Designing a helical minibinder against ThiS

The site on ThiS, a sulfur carrier protein from Actinomycetes, posed a problem of mixed chemistry. Its strands and loops placed alanines, valines and leucines beside glutamates and glycines. A binder had to cover the nonpolar side chains without cutting charges and backbone groups off from hydrogen-bond partners.

Target sequence: MTVTVNGEATELAEDSTVEHVLARHLGPERATSGVAVALNGEVVLRTEWSARRLRPHDRLEVLAARGGG

Starting binder sequence: SITPKEWYMRLLRLLFRALRRALEAGLPPGKIGAIMRAFESASAALAASDPEEPITREDAERMIRIVREEFEGEGLPEEFEEIMRRL

The two are predicted to dock like this:
Amino acid sequence: MTVTVNGEATELAEDSTVEHVLARHLGPERATSGVAVALNGEVVLRTEWSARRLRPHDRLEVLAARGGG
Amino acid sequence: SITPKEWYMRLLRLLFRALRRALEAGLPPGKIGAIMRAFESASAALAASDPEEPITREDAERMIRIVREEFEGEGLPEEFEEIMRRL
């Protein structure tokens, strides 16, 4: 399925979660602090990342304020 | 009265927009960090809230002070000012 991550089309498996996208976007050494996520304009809490599944054409925004990736 | 979930979700949306704009504008890392810490504090407060208990005025005012201190000396978006006034 195709979603948008920070304005760029991204191909994901059908059952992908927000956590899966963050791992790809930020790399394997990502920290969970210093990251803010919104899905279709609504904030997704860190405690929801592992359970929030994406749908085709969802719009995900990922903001990171830390270095050290 | 307004529920903790709705109040904090409105606050988080504004903080997210502020963070995005600050990153796009290339503000100093200290300013970006302050906005992110405010976002994380509000997120933690929402996650710890009992959704069946209404937010008290005292709790709301405490969180507003924390957020304002993180924005020290910075102008806040007009929408943020309106939400702060209504509490």
């Amino acid at each position: 399925m195709t979603v948008t991550v920070n304005g760029e089309a991204t191909e994901l498996a059908e059952d992908s979660t927000v956590e899966h996208v963050l791992a790809r976007h930020l790399g394997p050494e990502r920290a969970t602090s210093g990251v803010a996520v919104a899905l279709n304009g609504e904030v997704v809490l860190r405690t929801e990342w592992s359970a929030r599944r994406l749908r085709p054409h969802d719009r995900l925004e990922v903001l990171a304020a830390r270095g050290g990736g | 009265s307004i529920t903790p979930k709705e109040w904090y979700m409105r606050l988080l949306r504004l903080l997210f927009r502020a963070l995005r704009r600050a990153l796009e504008a290339g503000l100093p890392p200290g300013k970006i960090g302050a906005i992110m810490r405010a976002f994380e504090s509000a997120s933690a407060a929402l996650a710890a809230s009992d959704p069946e208990e209404p937010i008290t005025r005292e709790d709301a005012e405490r969180m507003i002070r924390i957020v304002r201190e993180e924005f020290e000396g910075e102008g806040l978006p007009e929408e943020f000012e309106e939400i702060m006034r209504r509490l």

All structures and binding changes here came from a computational model, not from experiment. The 87-residue binder met the target through its first two helices. Each mutant was made from, and compared with, the best design so far, called the baseline. Residues belong to the binder unless marked as the target's.

1. L12K and L19Q replaced helix 1 leucines that rested on target V43 and L63, respectively. The pair was predicted to weaken binding greatly, and the model could not place the mutant reliably. Polar groups probably made poor substitutes against these nonpolar side chains, though either swap could have been responsible.

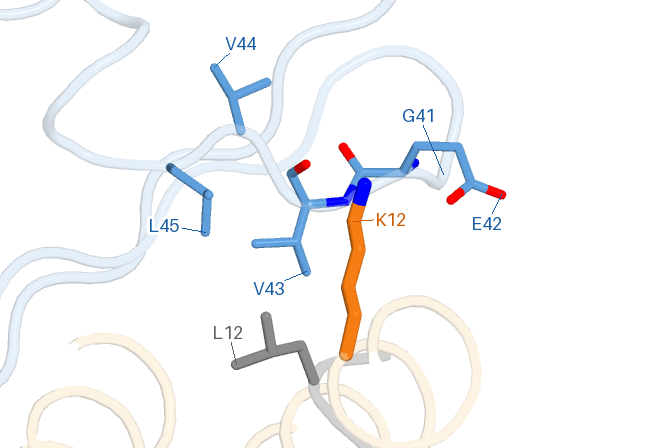
L12K laid onto the earlier pose near target E42, V43 and L45, with the old side chain gray, the new one orange and target residues blue. In every panel, a dashed line is a polar contact in that particular model; some don't hold up in repeat predictions, and the text doesn't count them.

2. F16W and R20L also changed helix 1. F16 lay across target A36, V37, A38, V43, E61 and L63, while R20 formed a salt bridge with target E61 and leaned on target L63. Computed binding hardly moved, and the baseline stood. W16 kept the phenylalanine's partners except target V43, and L20 retained only target L63. A larger aromatic ring seemed tolerable and the salt bridge dispensable, unless their effects offset each other.

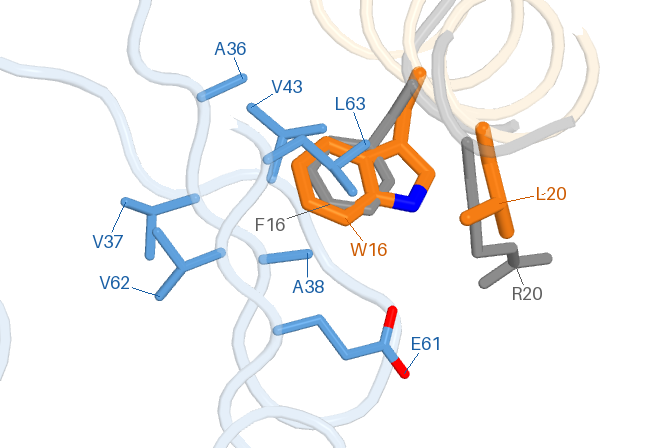
F16W and R20L beside target A36, A38, V43, E61 and L63.

3. F16Y added a hydroxyl to the ring over the target's strands, and L19R put a charge where leucine had met target L63. This mutant was predicted to bind far more weakly, with no dependable binding mode. Either new polar group may have been costly to bury against a largely nonpolar surface.

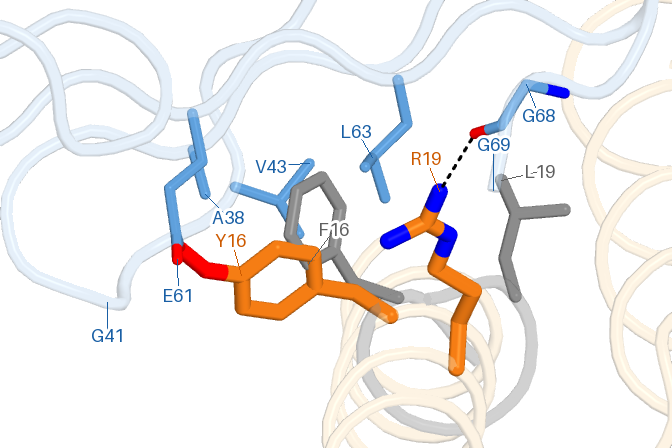
F16Y and L19R with target A38, V43, E61 and L63.

4. R13K shortened a helix 1 residue that grazed target G41, E42 and V43, and T56S altered a loop residue with no lasting target contact. The swaps were expected neither to help nor to hurt, and were not kept. K13 still brushed target G41 and V43, as might be expected of a conservative change at the rim.

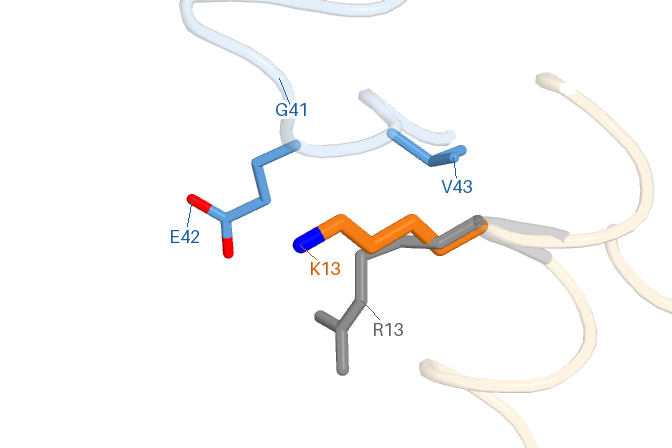
R13K near target G41, E42 and V43.

5. R13A trimmed that same rim residue, while F16Q exchanged the ring spanning target A36 to A38 and L63 for an amide. Computed binding went down sharply, and the mutant's position became uncertain. Since R13 had made only glancing contact, losing the broad nonpolar face of F16 was the likelier cause.

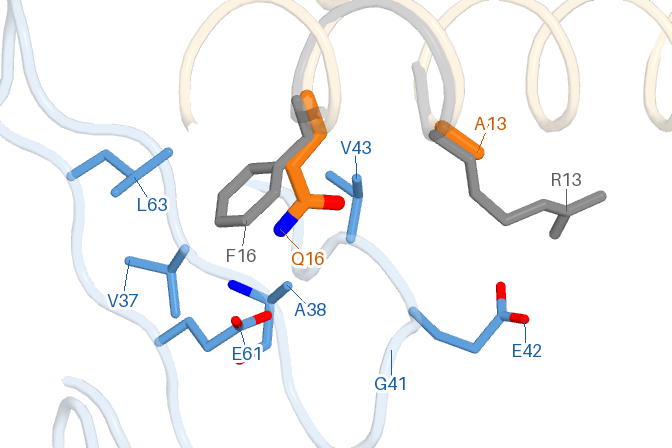
F16Q and R13A laid onto the earlier pose, with target A38, E42, V43 and L63.

6. F16E, L19F and R20M changed residues that all touched target L63, with F16 and R20 also reaching target E61. Together they were predicted to weaken binding severely. No trustworthy complex emerged. A glutamate at 16 would plausibly have been both poorly solvated and repelled by target E61, especially without the arginine, but the bulkier F19 could have contributed.

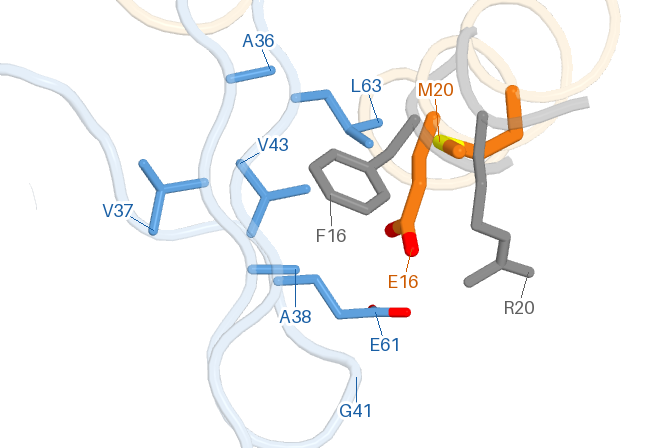
F16E and R20M laid onto the earlier pose, with target A36, A38, E61 and L63.

7. L12Y enlarged the residue against target V43, and F16M replaced the ring on the neighboring strand surface with a flexible chain. The combination was expected to hurt badly, and its placement was unresolved. Nonpolar character alone may not have sufficed: methionine lacks a flat face, and tyrosine may have crowded the leucine's space.

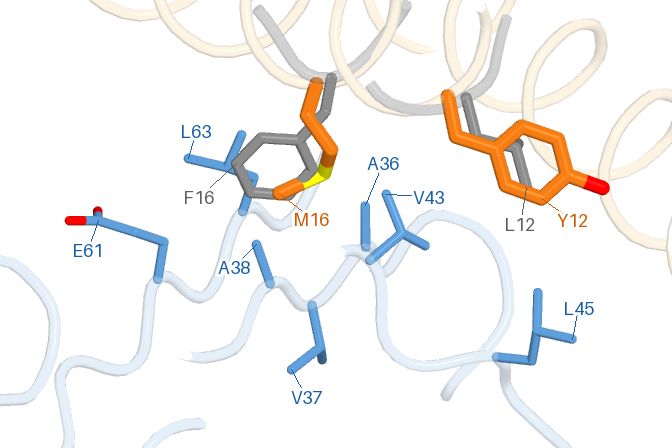
F16M and L12Y with target A36, A38, V43 and L63.

8. L12Y returned with F16R and R20N, altering the contact with target V43, the ring over the strands and the salt bridge to target E61. Predicted binding fell steeply, without a credible arrangement of the two proteins. Arginine at 16 could in principle have paired with target E61, but it probably suited the surrounding alanines and valines poorly. Its effect could not be separated from the others.

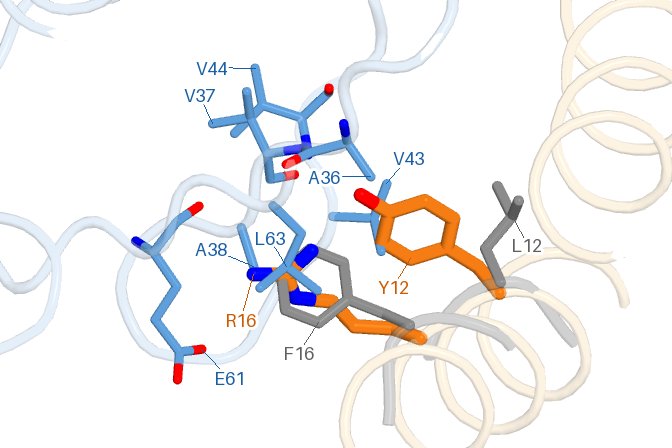
F16R and L12Y laid onto the earlier pose, with target A36, A38, V43 and E61.

9. M9V, F16M and F39P involved both contact helices. M9 had skimmed target E42 and V43, F16 had covered the strands, and F39 had pressed against target A36 and V43. The mutant was predicted to bind much more weakly, and the model settled on no reliable fit. Both aromatic contacts were gone, and proline, lacking a backbone NH, may also have distorted helix 2.

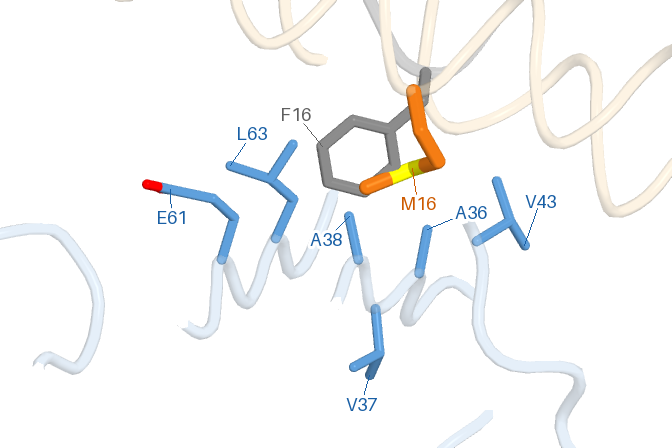
F16M beside target A36, A38, V43 and L63.

10. M36V, F39I and L46F all lay in helix 2, where M36 touched target G34, V35 and A65, F39 touched target A36 and V43, and L46 touched target L45. Computed binding went down. V36 reached only target G34 and I39 only target A36, while F46 stayed on target L45. The shorter, β-branched side chains probably could not span the same surface, and they also favor helices less.

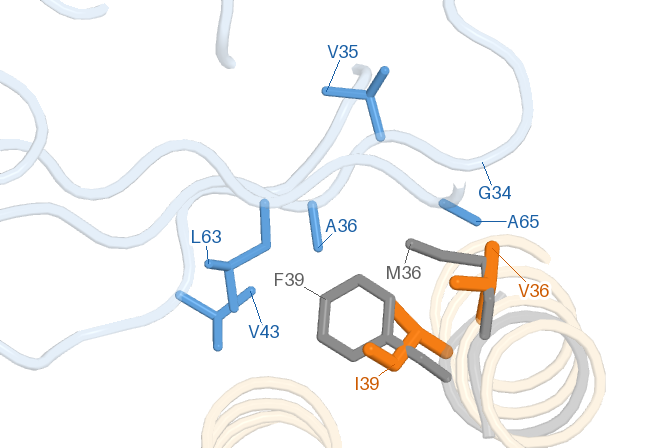
M36V and F39I with target G34, V35, A36, V43 and A65.

11. L23K changed a helix 1 leucine lying against target L63, and A44E changed a helix 2 residue with no regular target contact. The pair was predicted to strengthen binding greatly, and both swaps entered the baseline. K23 still lay along target L63 and added a hydrogen bond to the backbone of target A64. Elsewhere, M9 settled onto target V43 and M36 reached target A64, while R20 left target L63. Lysine's hydrocarbon stem and polar tip plausibly served both kinds of surface, although E44, still away from the target, may have helped indirectly.

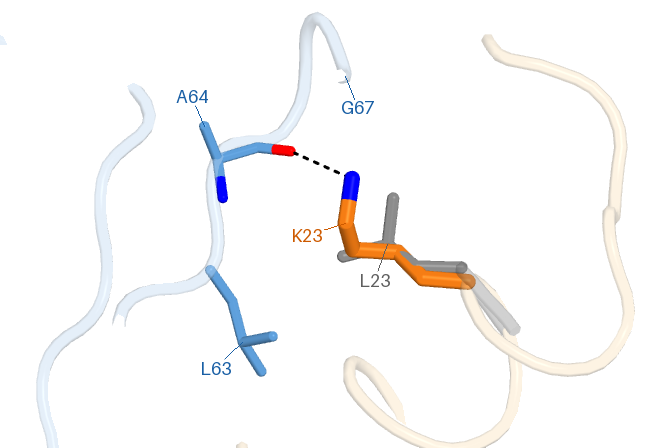
L23K beside target L63, A64 and G67.

12. R13L, F16V and R20Y removed the central ring and its flanking arginines, which in this baseline formed salt bridges with target E42 and E61, respectively. These swaps were expected to hurt greatly. V16 and Y20 each touched only target L63, L13 merely skirted target G41 and V43, and K23 lost its contact with target L63. Valine was probably too small to cover the strands, and the missing salt bridges may have added to the cost.

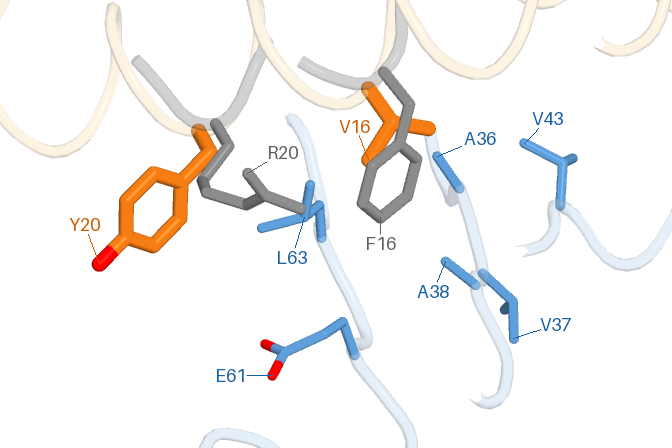
F16V and R20Y with target A36, A38, E61 and L63.

13. F16L and M36I were nonpolar exchanges at two broad contacts: the ring over the strands, and the methionine along target G34, V35, A36, A64 and A65. Computed binding dropped a long way. L16 held only target A38, and I36 lost target V35 and A36. The shrunken coverage suggested that shape and reach mattered beyond hydrophobicity.

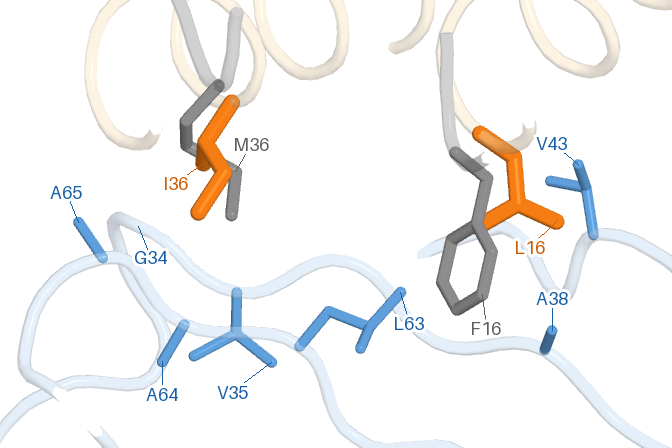
M36I and F16L with target G34, V35, A38, L63 and A65.

14. R13M, K23R and E40D changed polar contacts: R13's salt bridge to target E42, K23's hold on target L63 and the A64 backbone, and E40's hydrogen bond to the backbone of target G34. Predicted binding was essentially unchanged, so the baseline stayed. R23 and D40 reproduced their predecessors' contacts, while M13 lay against target E42 and V43. Similar end groups apparently served equally well, and nonpolar contact may have made up for the salt bridge.

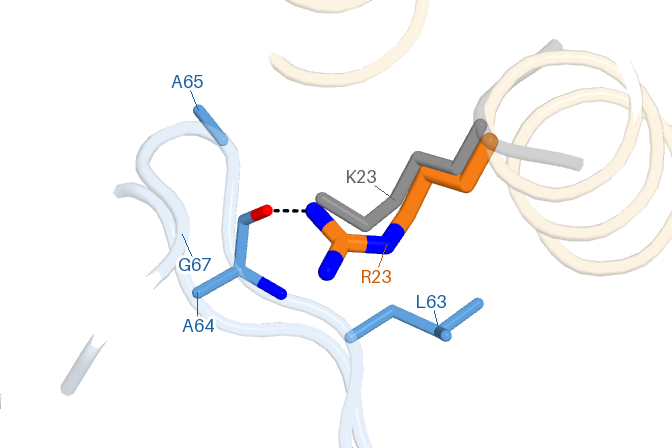
K23R beside target L63, A64 and A65.

15. M36N, E40K and A47H altered the methionine spanning target G34 to A36, A64 and A65, the glutamate bonded to target G34, and an alanine without persistent contact. The mutant was predicted to bind far more weakly. It adopted a different pose, with N36 off the target, K40 touching target G41 and pairing with target E42, and H47 meeting target T4, R59 and E61. These new contacts apparently could not replace helix 2's original fit.

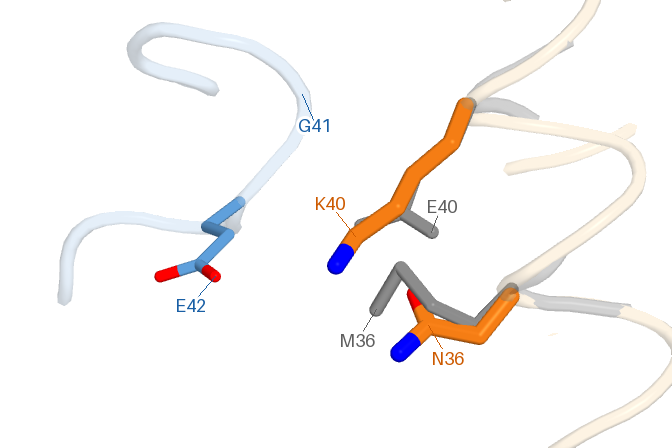
M36N and E40K near target G41 and E42, with the old binder laid onto the new pose.

16. R13K revisited the arginine paired with target E42, alongside L27M in a loop that did not consistently reach the target. The swaps were expected to hurt. K13 kept the salt bridge and M27 remained out of contact, so the contacts did not explain the loss. R13K had been part of a neutral pair in mutant 4, on an earlier baseline, which cast some suspicion on L27M.

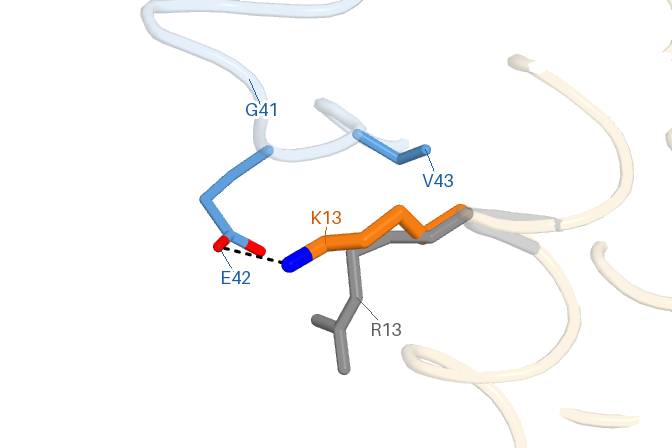
R13K with target G41, E42 and V43.

17. M9Q replaced a methionine resting on target V43, while G73A in helix 3 and R86E in helix 4 changed residues outside the interface. Computed binding went up, and all three joined the baseline. Q9 lay against target E42 and V43 and hydrogen-bonded to the latter's backbone. R20 regained target L63, while F16 lost target V43 and M36 lost target A64. The amide plausibly satisfied an exposed backbone group, but the distant swaps may have shared the credit, since alanine favors helices more than glycine does.

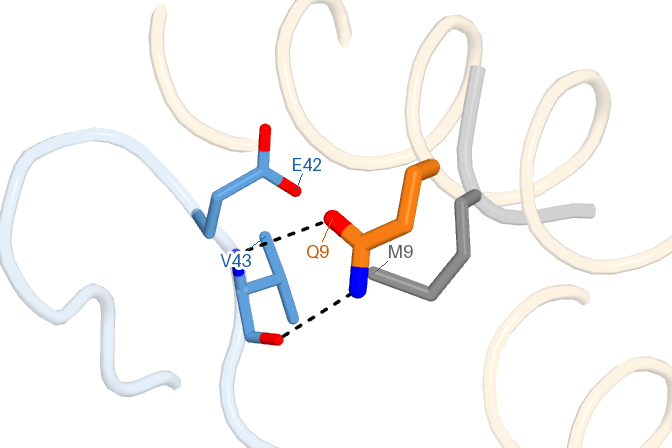
M9Q beside target E42 and V43.

18. I32A shortened the helix 2 residue against target A65, and S43N enlarged a serine that just reached target L45. The pair was predicted to weaken binding. A32 made only faint contact with target A65, N43 sat more fully on target L45, and R20 slipped off target L63. An amide against leucine was probably poor compensation for the lost nonpolar contact.

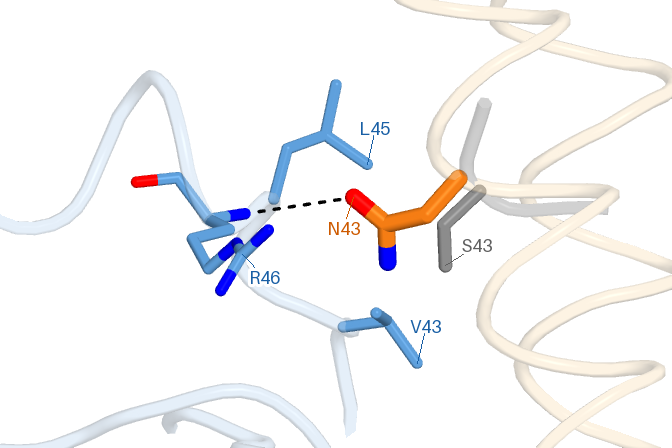
S43N with target V43, L45 and R46.

19. F16W, M36I and A47V changed the ring over the strands, the methionine along target G34 to A36 and A65, and an alanine grazing target L45. Computed binding went down steeply. W16 added target V43 and V47 met target T47, but I36 lost target V35 and A36 while gaining target A64. Q9 lost both its contact and its hydrogen bond with target V43. Tryptophan had seemed tolerable in mutant 2, making M36I a suspect, although W16 may have displaced the newer Q9.

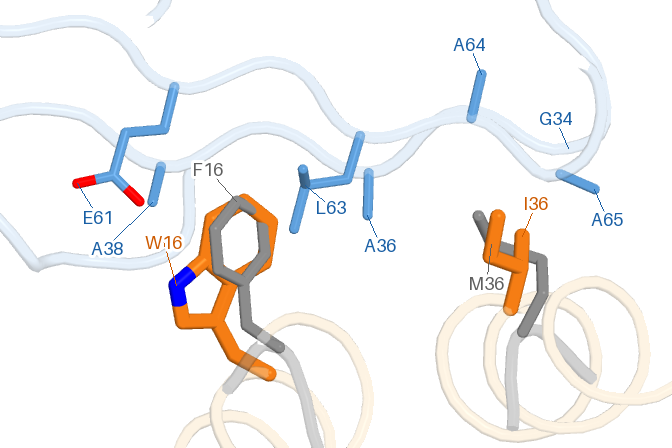
F16W and M36I with target G34, A36, A38, L63 and A65.

Mutant 17 was the best design overall, carrying M9Q, L23K, A44E, G73A and R86E. It was predicted to bind far more tightly than the start, with a confidently modelled interface in which K23 also touched target G69 and hydrogen-bonded to its backbone.

Final binder sequence: SITPKEWYQRLLRLLFRALRRAKEAGLPPGKIGAIMRAFESASEALAASDPEEPITREDAERMIRIVREEFEAEGLPEEFEEIMREL

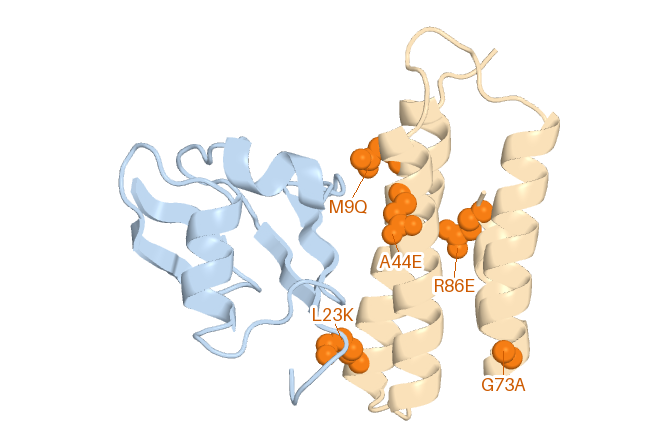
The final complex, with the target pale blue, the binder pale orange and side chains that differ from the start as orange spheres.

The predictions favored a nonpolar center with polar groups reaching the target's backbone around it, though no swap was tested alone. F16 covered target A36 to A38 and L63, and every mutant with a smaller or more polar residue there fared much worse. Tryptophan gave mixed results. The unbranched M36 followed target G34 to A36 and A65, and no mutant replacing it held up. L12, L19, I32, F39 and L46 completed the nonpolar cover of target V43, L63, A65, A36 and L45.

At the edges, the predictions favored glutamine at 9 for the backbone of target V43, lysine or arginine at 23 for that of target A64, and an acidic residue at 40 for that of target G34. The salt bridges from positions 13 and 20 looked more negotiable. The changes to avoid were charges or amides in the nonpolar center, short or β-branched replacements at 16, 36 and 39, and proline within a contact helix.